The target was a probable transcriptional regulator of the AsnC family, from the Terrabacteria group. Both chains are numbered sequentially.

Target sequence: MITAFVLIRPRGNRVQALGEAIAELPQVAEVYSVTGPYDLVALVRLKDVEELDDVVTQGILSLEGVERTETLLAFRAYPRRLLDQGFALGQG
Starting nanobody sequence: EVQLVESGGGVVQPGGSLRLSCVASRIDYILGVVAWYRQTPGNQRDWLATIYISGSASYADSVKGRFTVSRDNAKNTVYLQMNSLRPEDTALYYCRDISYGYWGQGTLVTVSS

Predicted structure:
Amino acid sequence: MITAFVLIRPRGNRVQALGEAIAELPQVAEVYSVTGPYDLVALVRLKDVEELDDVVTQGILSLEGVERTETLLAFRAYPRRLLDQGFALGQG
Amino acid sequence: EVQLVESGGGVVQPGGSLRLSCVASRIDYILGVVAWYRQTPGNQRDWLATIYISGSASYADSVKGRFTVSRDNAKNTVYLQMNSLRPEDTALYYCRDISYGYWGQGTLVTVSS
Repeated sequence: MITAFVLIRPRGNRVQALGEAIAELPQVAEVYSVTGPYDLVALVRLKDVEELDDVVTQGILSLEGVERTETLLAFRAYPRRLLDQGFALGQG
Repeated sequence: EVQLVESGGGVVQPGGSLRLSCVASRIDYILGVVAWYRQTPGNQRDWLATIYISGSASYADSVKGRFTVSRDNAKNTVYLQMNSLRPEDTALYYCRDISYGYWGQGTLVTVSS
């Protein structure tokens, strides 16, 4: 399973509509409105790298109002191991 | 405004097959990324499958191996082939273009002995 983050800059005022459409794509787990130079970030889970063509090119870039995307492929995750077990805030 | 029109529903016995079709209400609208859903009374619509413009498809676990989505871009039509149907597949079936899609009327599939 491959994880990617796709950064999306919509044209004009299409942010909400594009967020909803992107979230409907089956490889897209989550979509967020964010601050900074892009307006949306999509968390994408892929079986293999070839699915990027489906998700980005055939999916996201085909939607009306997408100006720019940037894709960040993840190569290492820091899954949280049981943070409750290894992290203590209680100072008693 | 574009709606998608579903057809091909009907009554079948368990183990039977049906093929549903999905077309746009306007002849000049080219189907994009299309998803199939189904709904039983009192429940939310369940996602079943999505097909990209290239023909690549993804499926919900509940239908994987039994349902196949396909498209004929020359006819601007998307299909859902349903095999090995079970009583729990009884539902109203919808297709939706995710770009600008609206919900249509759906087509009823009834699986009963």

Everything reported here, structures and binding outcomes alike, was computed; no affinity was measured at the bench.

### Variant 1: leucine in place of Tyr52

This substitution, in CDR2 of the nanobody, was predicted to destabilize the complex severely, so the starting design remained the baseline. In the baseline, Tyr52 lay against the target's Leu25, Pro26, Gln27, Asp54, Gln58 and Gly59 and hydrogen-bonded to Gln27. With leucine, the model no longer settled on a trustworthy placement. Leucine is greasy but has neither an aromatic ring nor a hydrogen-bonding group, which probably left this mixed surface poorly satisfied.

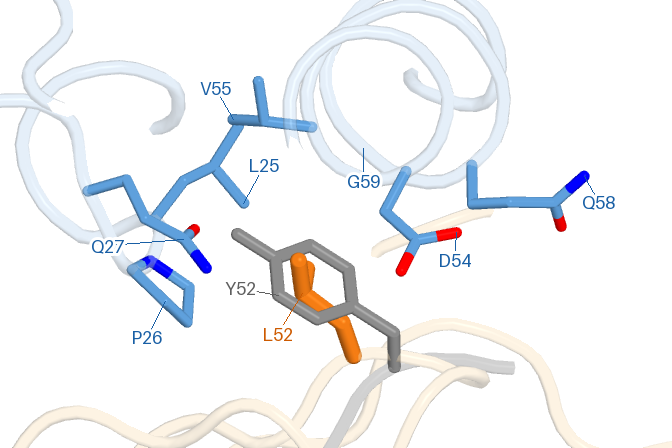
Leucine in place of the binder's Tyr52, with the old side chain in gray, the new one in orange and target residues Leu25, Pro26, Gln27, Asp54, Val55, Gln58 and Gly59 in blue. Only one of the repeated predictions is pictured each time, with dashes for its possible hydrogen bonds; the discussion ignores those that don't recur across predictions.

### Variant 2: tyrosine in place of Arg96

Changing this CDR3 residue left the predicted stability essentially unchanged, and the baseline stayed as it was. Arg96 had formed a salt bridge with the target's Glu24; Tyr96 made only slight contact with the same residue. Losing an ion pair without a visible penalty suggests that this one contributed little net stability in the model, perhaps because pairing charges also means stripping them of water.

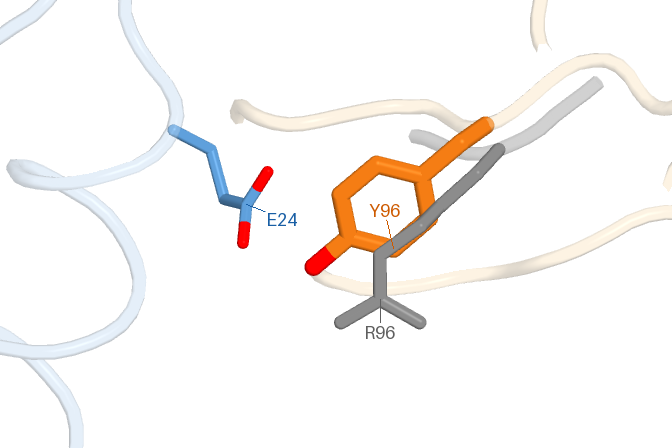
Tyrosine in place of the binder's Arg96, shown beside the target's Glu24.

### Variant 3: aspartate in place of Thr50

The modelled interface deteriorated sharply with this CDR2 substitution, which was not kept. Thr50 had rested against the target's Pro26, a small contact on a nonpolar surface. Once aspartate replaced it, no dependable binding arrangement was predicted. The likely reason is charge: aspartate offers nothing to a proline, and the target's nearby Glu24 is also negative.

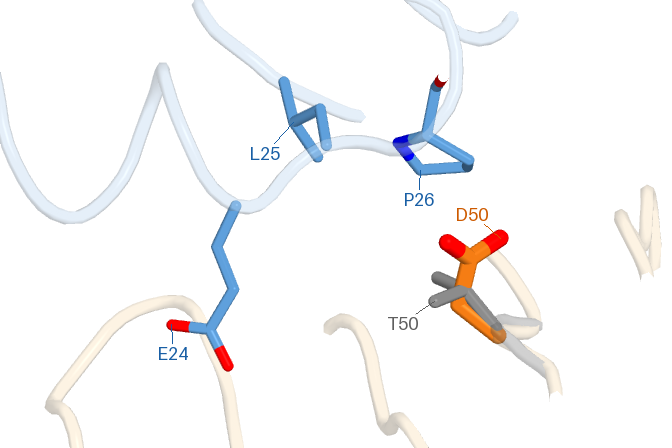
Aspartate in place of the binder's Thr50, with the variant laid onto the earlier design's pose near target residues Glu24, Leu25 and Pro26.

### Variant 4: phenylalanine in place of Thr50, leucine in place of Ser54 and lysine in place of Arg96

Together, these two CDR2 changes and one CDR3 change were predicted to destabilize the complex, and the baseline was retained. The nanobody also adopted a different pose. Phe50 left Pro26 and lay against the target's Val49, Leu52 and Asp53. Leu54 had no lasting contact, whereas Ser54 had hydrogen-bonded to the target's Asp54. Lys96 exchanged the salt bridge with Glu24 for one with Asp53, and added contacts with Thr57. The new site evidently did not compensate for the old one, but the three effects cannot be separated.

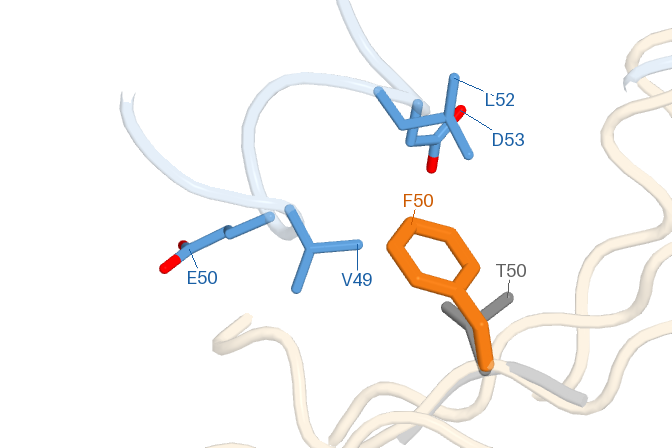
Phenylalanine in place of the binder's Thr50, with the old binder laid onto the new pose near target residues Val49, Glu50, Leu52 and Asp53.

### Variant 5: aspartate in place of Tyr52

A large predicted loss of stability followed this CDR2 substitution, and the baseline did not change. The broad contact of Tyr52 and its hydrogen bond to the target's Gln27 gave way to a model with no reliable pose. Aspartate is short and negatively charged, so it could not replace the ring's contact area, and it would probably have been repelled by the target's Asp54.

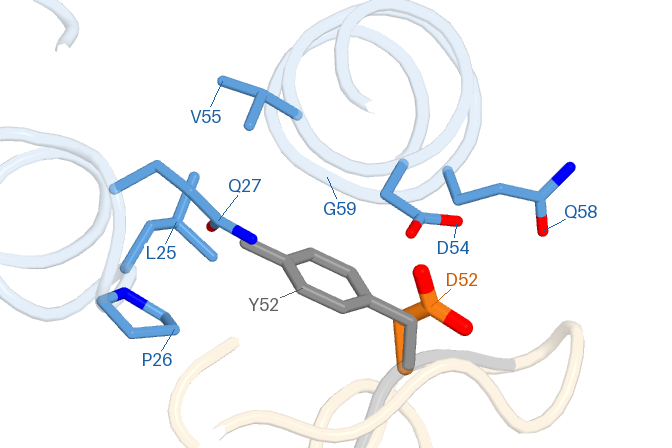
Aspartate in place of the binder's Tyr52, with the variant laid onto the earlier design's pose near target residues Leu25, Pro26, Gln27, Asp54, Val55, Gln58 and Gly59.

### Variant 6: tyrosine in place of Ile98

This CDR3 substitution was predicted to destabilize the complex strongly, and it was dropped. Ile98 had lain against the target's Ala21 and the side of Glu24. With Tyr98, the binding mode could no longer be predicted with any confidence. Tyrosine is larger and more polar than isoleucine, and a space that suited a compact greasy side chain may not have had room for it.

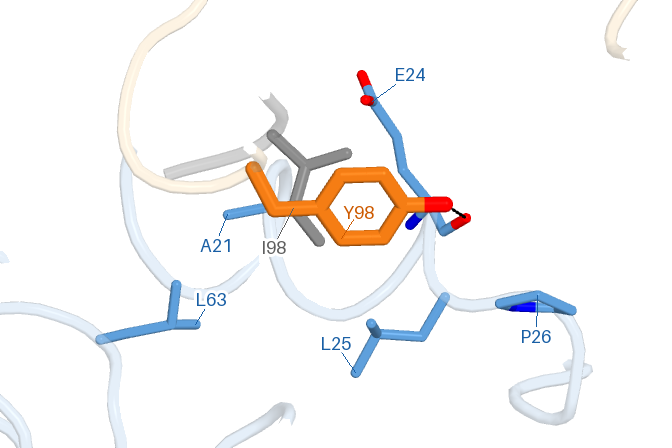
Tyrosine in place of the binder's Ile98, near target residues Ala21, Glu24, Leu25, Pro26 and Leu63.

### Variant 7: serine in place of Ala35, glutamate in place of Tyr52 and threonine in place of Arg96

The modelled interface deteriorated greatly when these CDR1, CDR2 and CDR3 changes were combined, and the baseline was kept. Ala35 had made no lasting contact with the target, Tyr52 had supplied its wide contact and the hydrogen bond to Gln27, and Arg96 had paired with Glu24. None of the three replacements was placed dependably. Glutamate at position 52 would put a negative charge near the target's Asp54, a plausible contributor, though the combination does not isolate it.

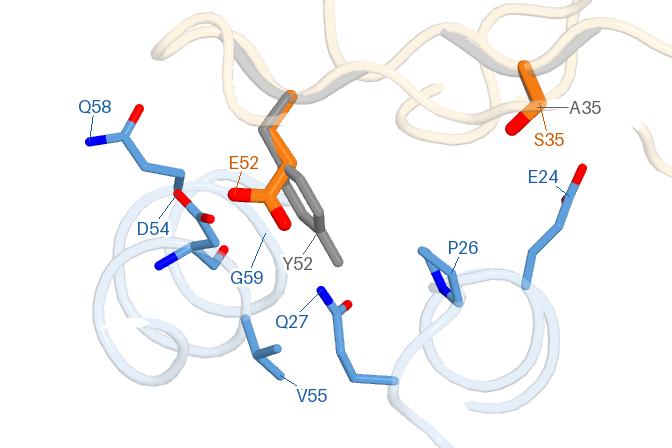
Glutamate in place of the binder's Tyr52 and serine in place of Ala35, with the variant laid onto the earlier design's pose near target residues Glu24, Pro26, Gln27, Asp54, Val55, Gln58 and Gly59.

### Variant 8: arginine in place of Val33, glycine in place of Ser54 and glutamine in place of Ser58

This set, one change in CDR1 and two in CDR2, was predicted to destabilize the complex by a wide margin, leaving the baseline in place. Val33 had only grazed the target's Leu25, Gln58 and Gly59. Ser54 had hydrogen-bonded to Asp54, while Ser58 had touched Pro26 and hydrogen-bonded to Gln27. The new model gave no trustworthy arrangement for any of them. A long, charged arginine beside Leu25 and Gly59 may have fitted badly, but the loss cannot be assigned to one change.

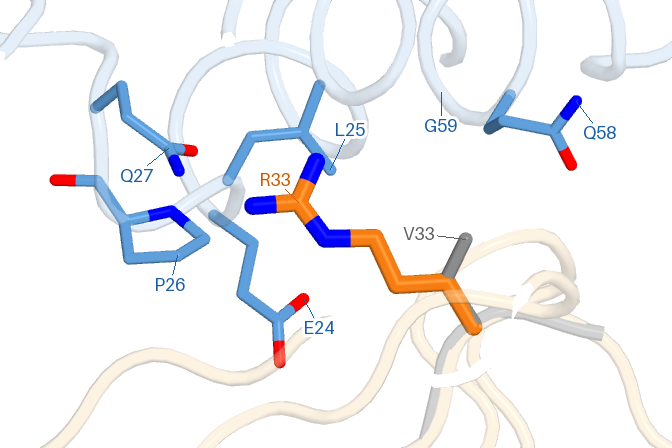
Arginine in place of the binder's Val33, with the variant laid onto the earlier design's pose near target residues Glu24, Leu25, Pro26, Gln27, Gln58 and Gly59.

### Variant 9: aspartate in place of Ile30

The complex was predicted to be less stable with this CDR1 substitution, so the baseline carried on unaltered. Neither Ile30 nor Asp30 had a lasting contact with the target, and the contacts therefore do not explain the result. An indirect effect on the loop is possible, but nothing in the model demonstrates it.

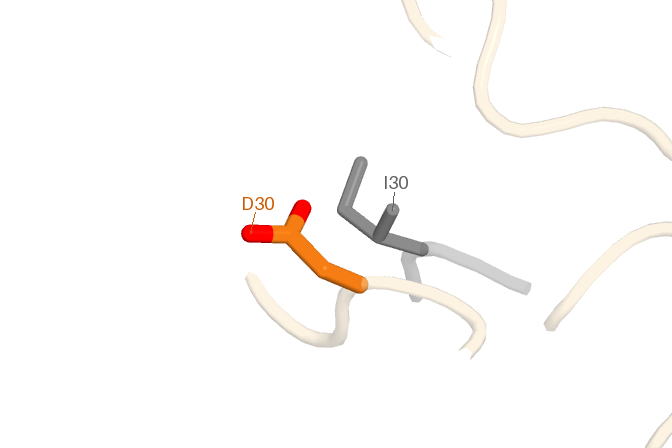
Aspartate in place of the binder's Ile30, with no target residue close enough to be drawn.

### Variant 10: proline in place of Leu31

This CDR1 substitution was predicted to stabilize the complex, and the variant became the new baseline. Position 31 had no lasting target contact before or after the change. Elsewhere, Tyr52 gained a contact with the target's Val55. Proline restricts the backbone, so it may have favored a helpful loop shape, but the contacts alone do not establish this.

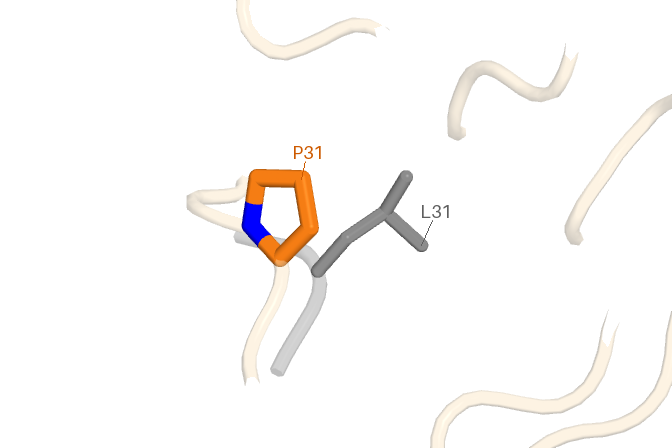
Proline in place of the binder's Leu31, with no target residue close enough to be drawn.

### Variant 11: asparagine in place of Ser58

The modelled interface improved again with this CDR2 substitution, which was carried forward on top of Pro31. Asn58 kept both roles of Ser58, touching the target's Pro26 and hydrogen-bonding to Gln27. In addition, the binder's Ser54 now hydrogen-bonded to the target's Gln58. Asparagine is also polar but reaches a little further than serine, which may have suited the contact with Gln27 better.

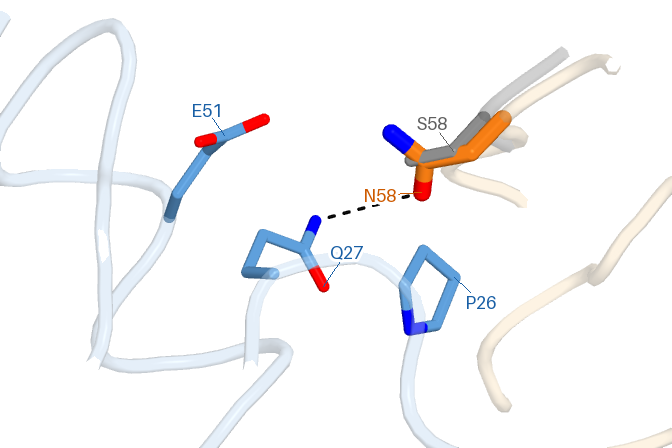
Asparagine in place of the binder's Ser58, near target residues Pro26, Gln27 and Glu51.

### Variant 12: phenylalanine in place of Ser54

Predicted stability was about level after this CDR2 substitution, and the baseline was not replaced. Ser54 had made two hydrogen bonds to the target's Gln58, one through its backbone and one through its side chain. Phe54 kept the backbone bond and exchanged the other for packing against Gln58. The ring's added contact probably offset the lost polar interaction.

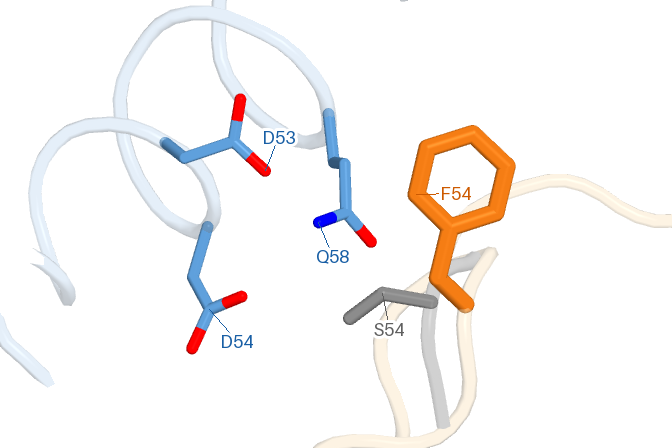
Phenylalanine in place of the binder's Ser54, near target residues Asp53, Asp54 and Gln58.

### Variant 13: serine in place of Thr50, tryptophan in place of Asn58 and arginine in place of Ile98

Two CDR2 changes and one in CDR3 were together predicted to destabilize the complex heavily; the baseline survived. Beforehand, Thr50 had touched the target's Pro26, Asn58 had touched Pro26 and hydrogen-bonded to Gln27, and Ile98 had lain against Glu24 and Leu25. Afterwards, the model offered no credible pose. Replacing a compact polar residue with bulky tryptophan and a greasy one with charged arginine may both have hurt, but their shares are unknown.

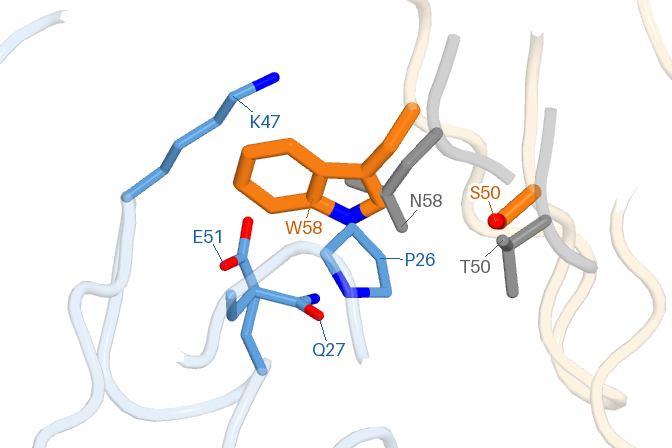
Tryptophan in place of the binder's Asn58 and serine in place of Thr50, near target residues Pro26, Gln27, Lys47 and Glu51.

### Variant 14: isoleucine in place of Ser54

Here the modelled interface deteriorated, and this CDR2 substitution was set aside. Ile54 kept the backbone hydrogen bond to the target's Gln58 and packed against that residue, but lost the side-chain hydrogen bond of Ser54. Phenylalanine had shown the same listed contacts without a penalty. The flat aromatic ring may simply suit Gln58 better than a branched aliphatic chain does.

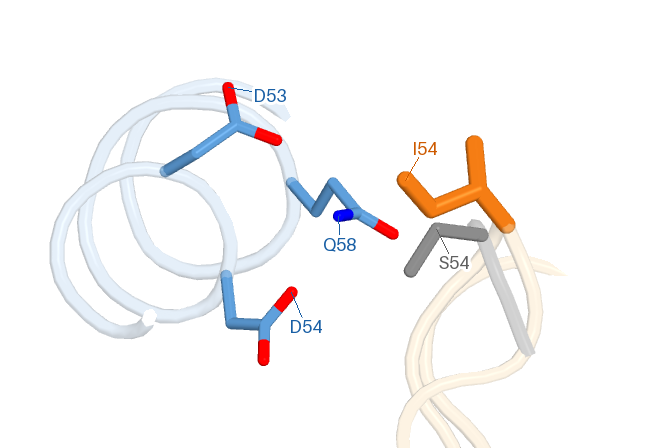
Isoleucine in place of the binder's Ser54, near target residues Asp53, Asp54 and Gln58.

### Variant 15: tryptophan in place of Tyr52

This CDR2 substitution was predicted to destabilize the complex, though less drastically than leucine or aspartate had, and the baseline held. Trp52 still covered the target's Leu25, Pro26, Asp54, Val55 and Gln58, but lost its contacts with Gly59 and Gln27, including the hydrogen bond to Gln27. The binder's Lys64 also came close to the target's Lys47, placing like charges together. A large aromatic side chain seems to have preserved part of what tyrosine provided, but not its polar contact.

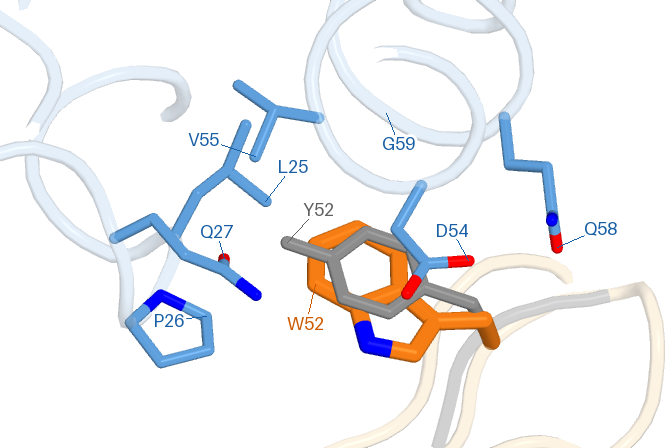
Tryptophan in place of the binder's Tyr52, near target residues Leu25, Pro26, Gln27, Asp54, Val55, Gln58 and Gly59.

### Variant 16: histidine in place of Tyr52

A severe loss of predicted stability accompanied this CDR2 substitution, and the baseline was unchanged. The extensive contact made by Tyr52, with its hydrogen bond to the target's Gln27, was replaced by an uncertain model. Histidine is aromatic and polar, but its ring is smaller than tyrosine's and probably covered too little of the surface.

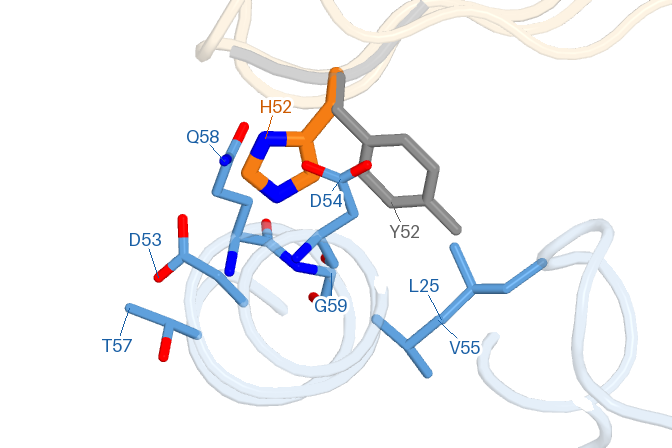
Histidine in place of the binder's Tyr52, with the variant laid onto the earlier design's pose near target residues Leu25, Asp53, Asp54, Val55, Thr57, Gln58 and Gly59.

### Variant 17: phenylalanine in place of Ser99

The complex was predicted to be far less stable with this CDR3 substitution, which went no further. Ser99 had hydrogen-bonded to the target's Ser62. Phe99 lost that bond yet gained contacts with Ala21, Leu25, Gly59 and Leu63. On contacts alone, the size of the loss is surprising; crowding by the much larger side chain is a possible cause.

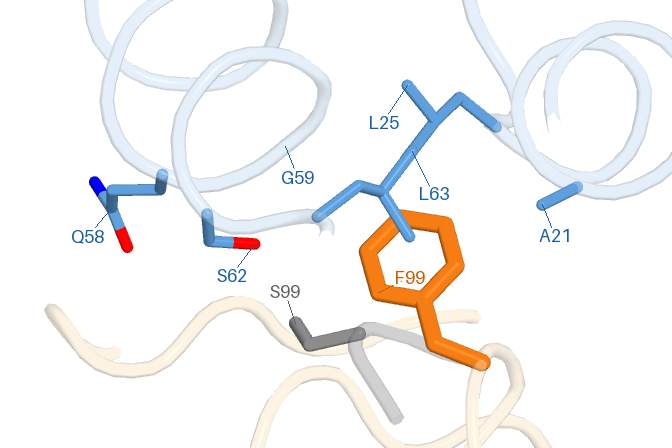
Phenylalanine in place of the binder's Ser99, near target residues Ala21, Leu25, Gln58, Gly59, Ser62 and Leu63.

### Variant 18: isoleucine in place of Val33, proline in place of Ile53 and proline in place of Ala57

This combination, one change in CDR1 and two in CDR2, was predicted to stabilize the complex and became the new baseline. Val33 had only brushed the target, whereas Ile33 packed properly against Leu25 and Gly59. Pro53 replaced a backbone hydrogen bond to Gln58 with packing against it, and position 57 had no lasting contact either way. Ser54 gained packing on Gln58 but lost its side-chain hydrogen bond there, and Ser99 lost its bond to Ser62. Extra nonpolar contact may have outweighed these polar losses, but the three substitutions were not tested apart.

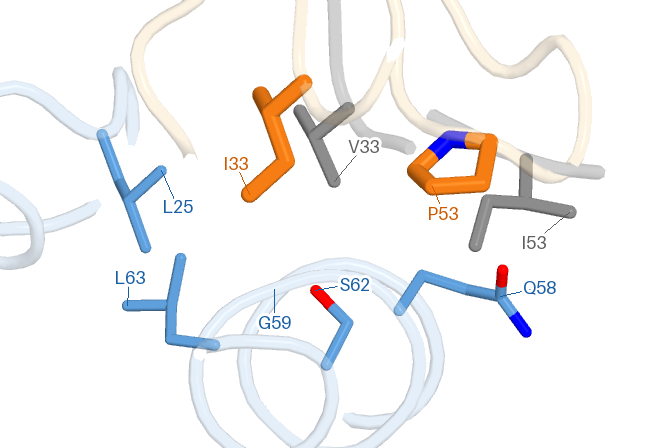
Isoleucine in place of the binder's Val33 and proline in place of Ile53, near target residues Leu25, Gln58, Gly59, Ser62 and Leu63.

### Variant 19: glutamine in place of Pro53

No meaningful change in stability was predicted for this CDR2 substitution, so the baseline kept Pro53. Gln53 lost the packing against the target's Gln58, and the neighboring Ser54 lost its backbone hydrogen bond to the same residue. Since neither loss carried a visible cost, these contacts appear to have been minor ones in the model.

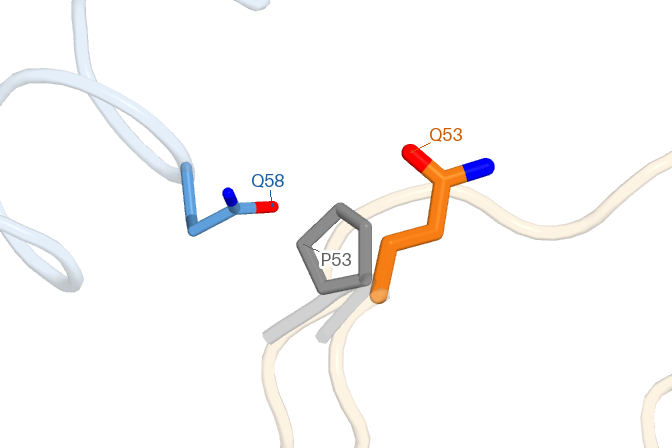
Glutamine in place of the binder's Pro53, near the target's Gln58.

### The final design and what the target favored

The best design overall was the variant combining Pro31, Asn58, Ile33, Pro53 and Pro57, and its complex was predicted to be far more stable than that of the starting nanobody.

Final nanobody sequence: EVQLVESGGGVVQPGGSLRLSCVASRIDYIPGIVAWYRQTPGNQRDWLATIYPSGSPNYADSVKGRFTVSRDNAKNTVYLQMNSLRPEDTALYYCRDISYGYWGQGTLVTVSS

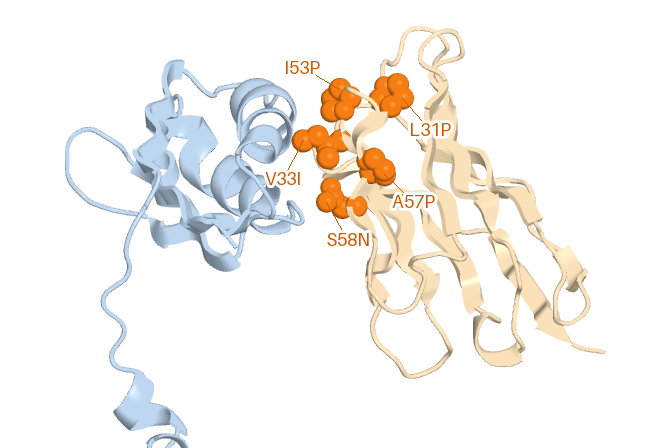
The whole final complex, with the target in pale blue, the binder in pale orange and the side chains that differ from the start as orange spheres.

The predictions favored a binder that laid a large aromatic residue with a hydrogen-bonding group across the target's Gln27, Asp54, Gln58 and Gly59. Tyrosine at position 52 filled that role. Tryptophan was the mildest of the single replacements there, while leucine, aspartate and histidine were all far worse.

Around it, smaller residues appeared to suffice. Position 58 favored a compact polar side chain facing Pro26 and Gln27, with asparagine ahead of serine; glutamine and tryptophan appeared only in failed combinations. Position 50, beside Pro26, accepted threonine but not aspartate. Position 98 favored isoleucine against Ala21 and Glu24, and tyrosine was costly. Position 33 may benefit from a modest nonpolar residue near Leu25 and Gly59, although isoleucine was tested there only in company.

Other positions were more forgiving. Arginine and tyrosine performed alike at position 96 despite the salt bridge to Glu24, as did proline and glutamine at position 53. Position 54 tolerated serine or phenylalanine, but not isoleucine. Proline at position 31 helped without touching the target, for reasons the contacts leave open.

The predictions advised against negative charge at positions 50 and 52, close to the target's own acidic residues, and against bulk at position 99.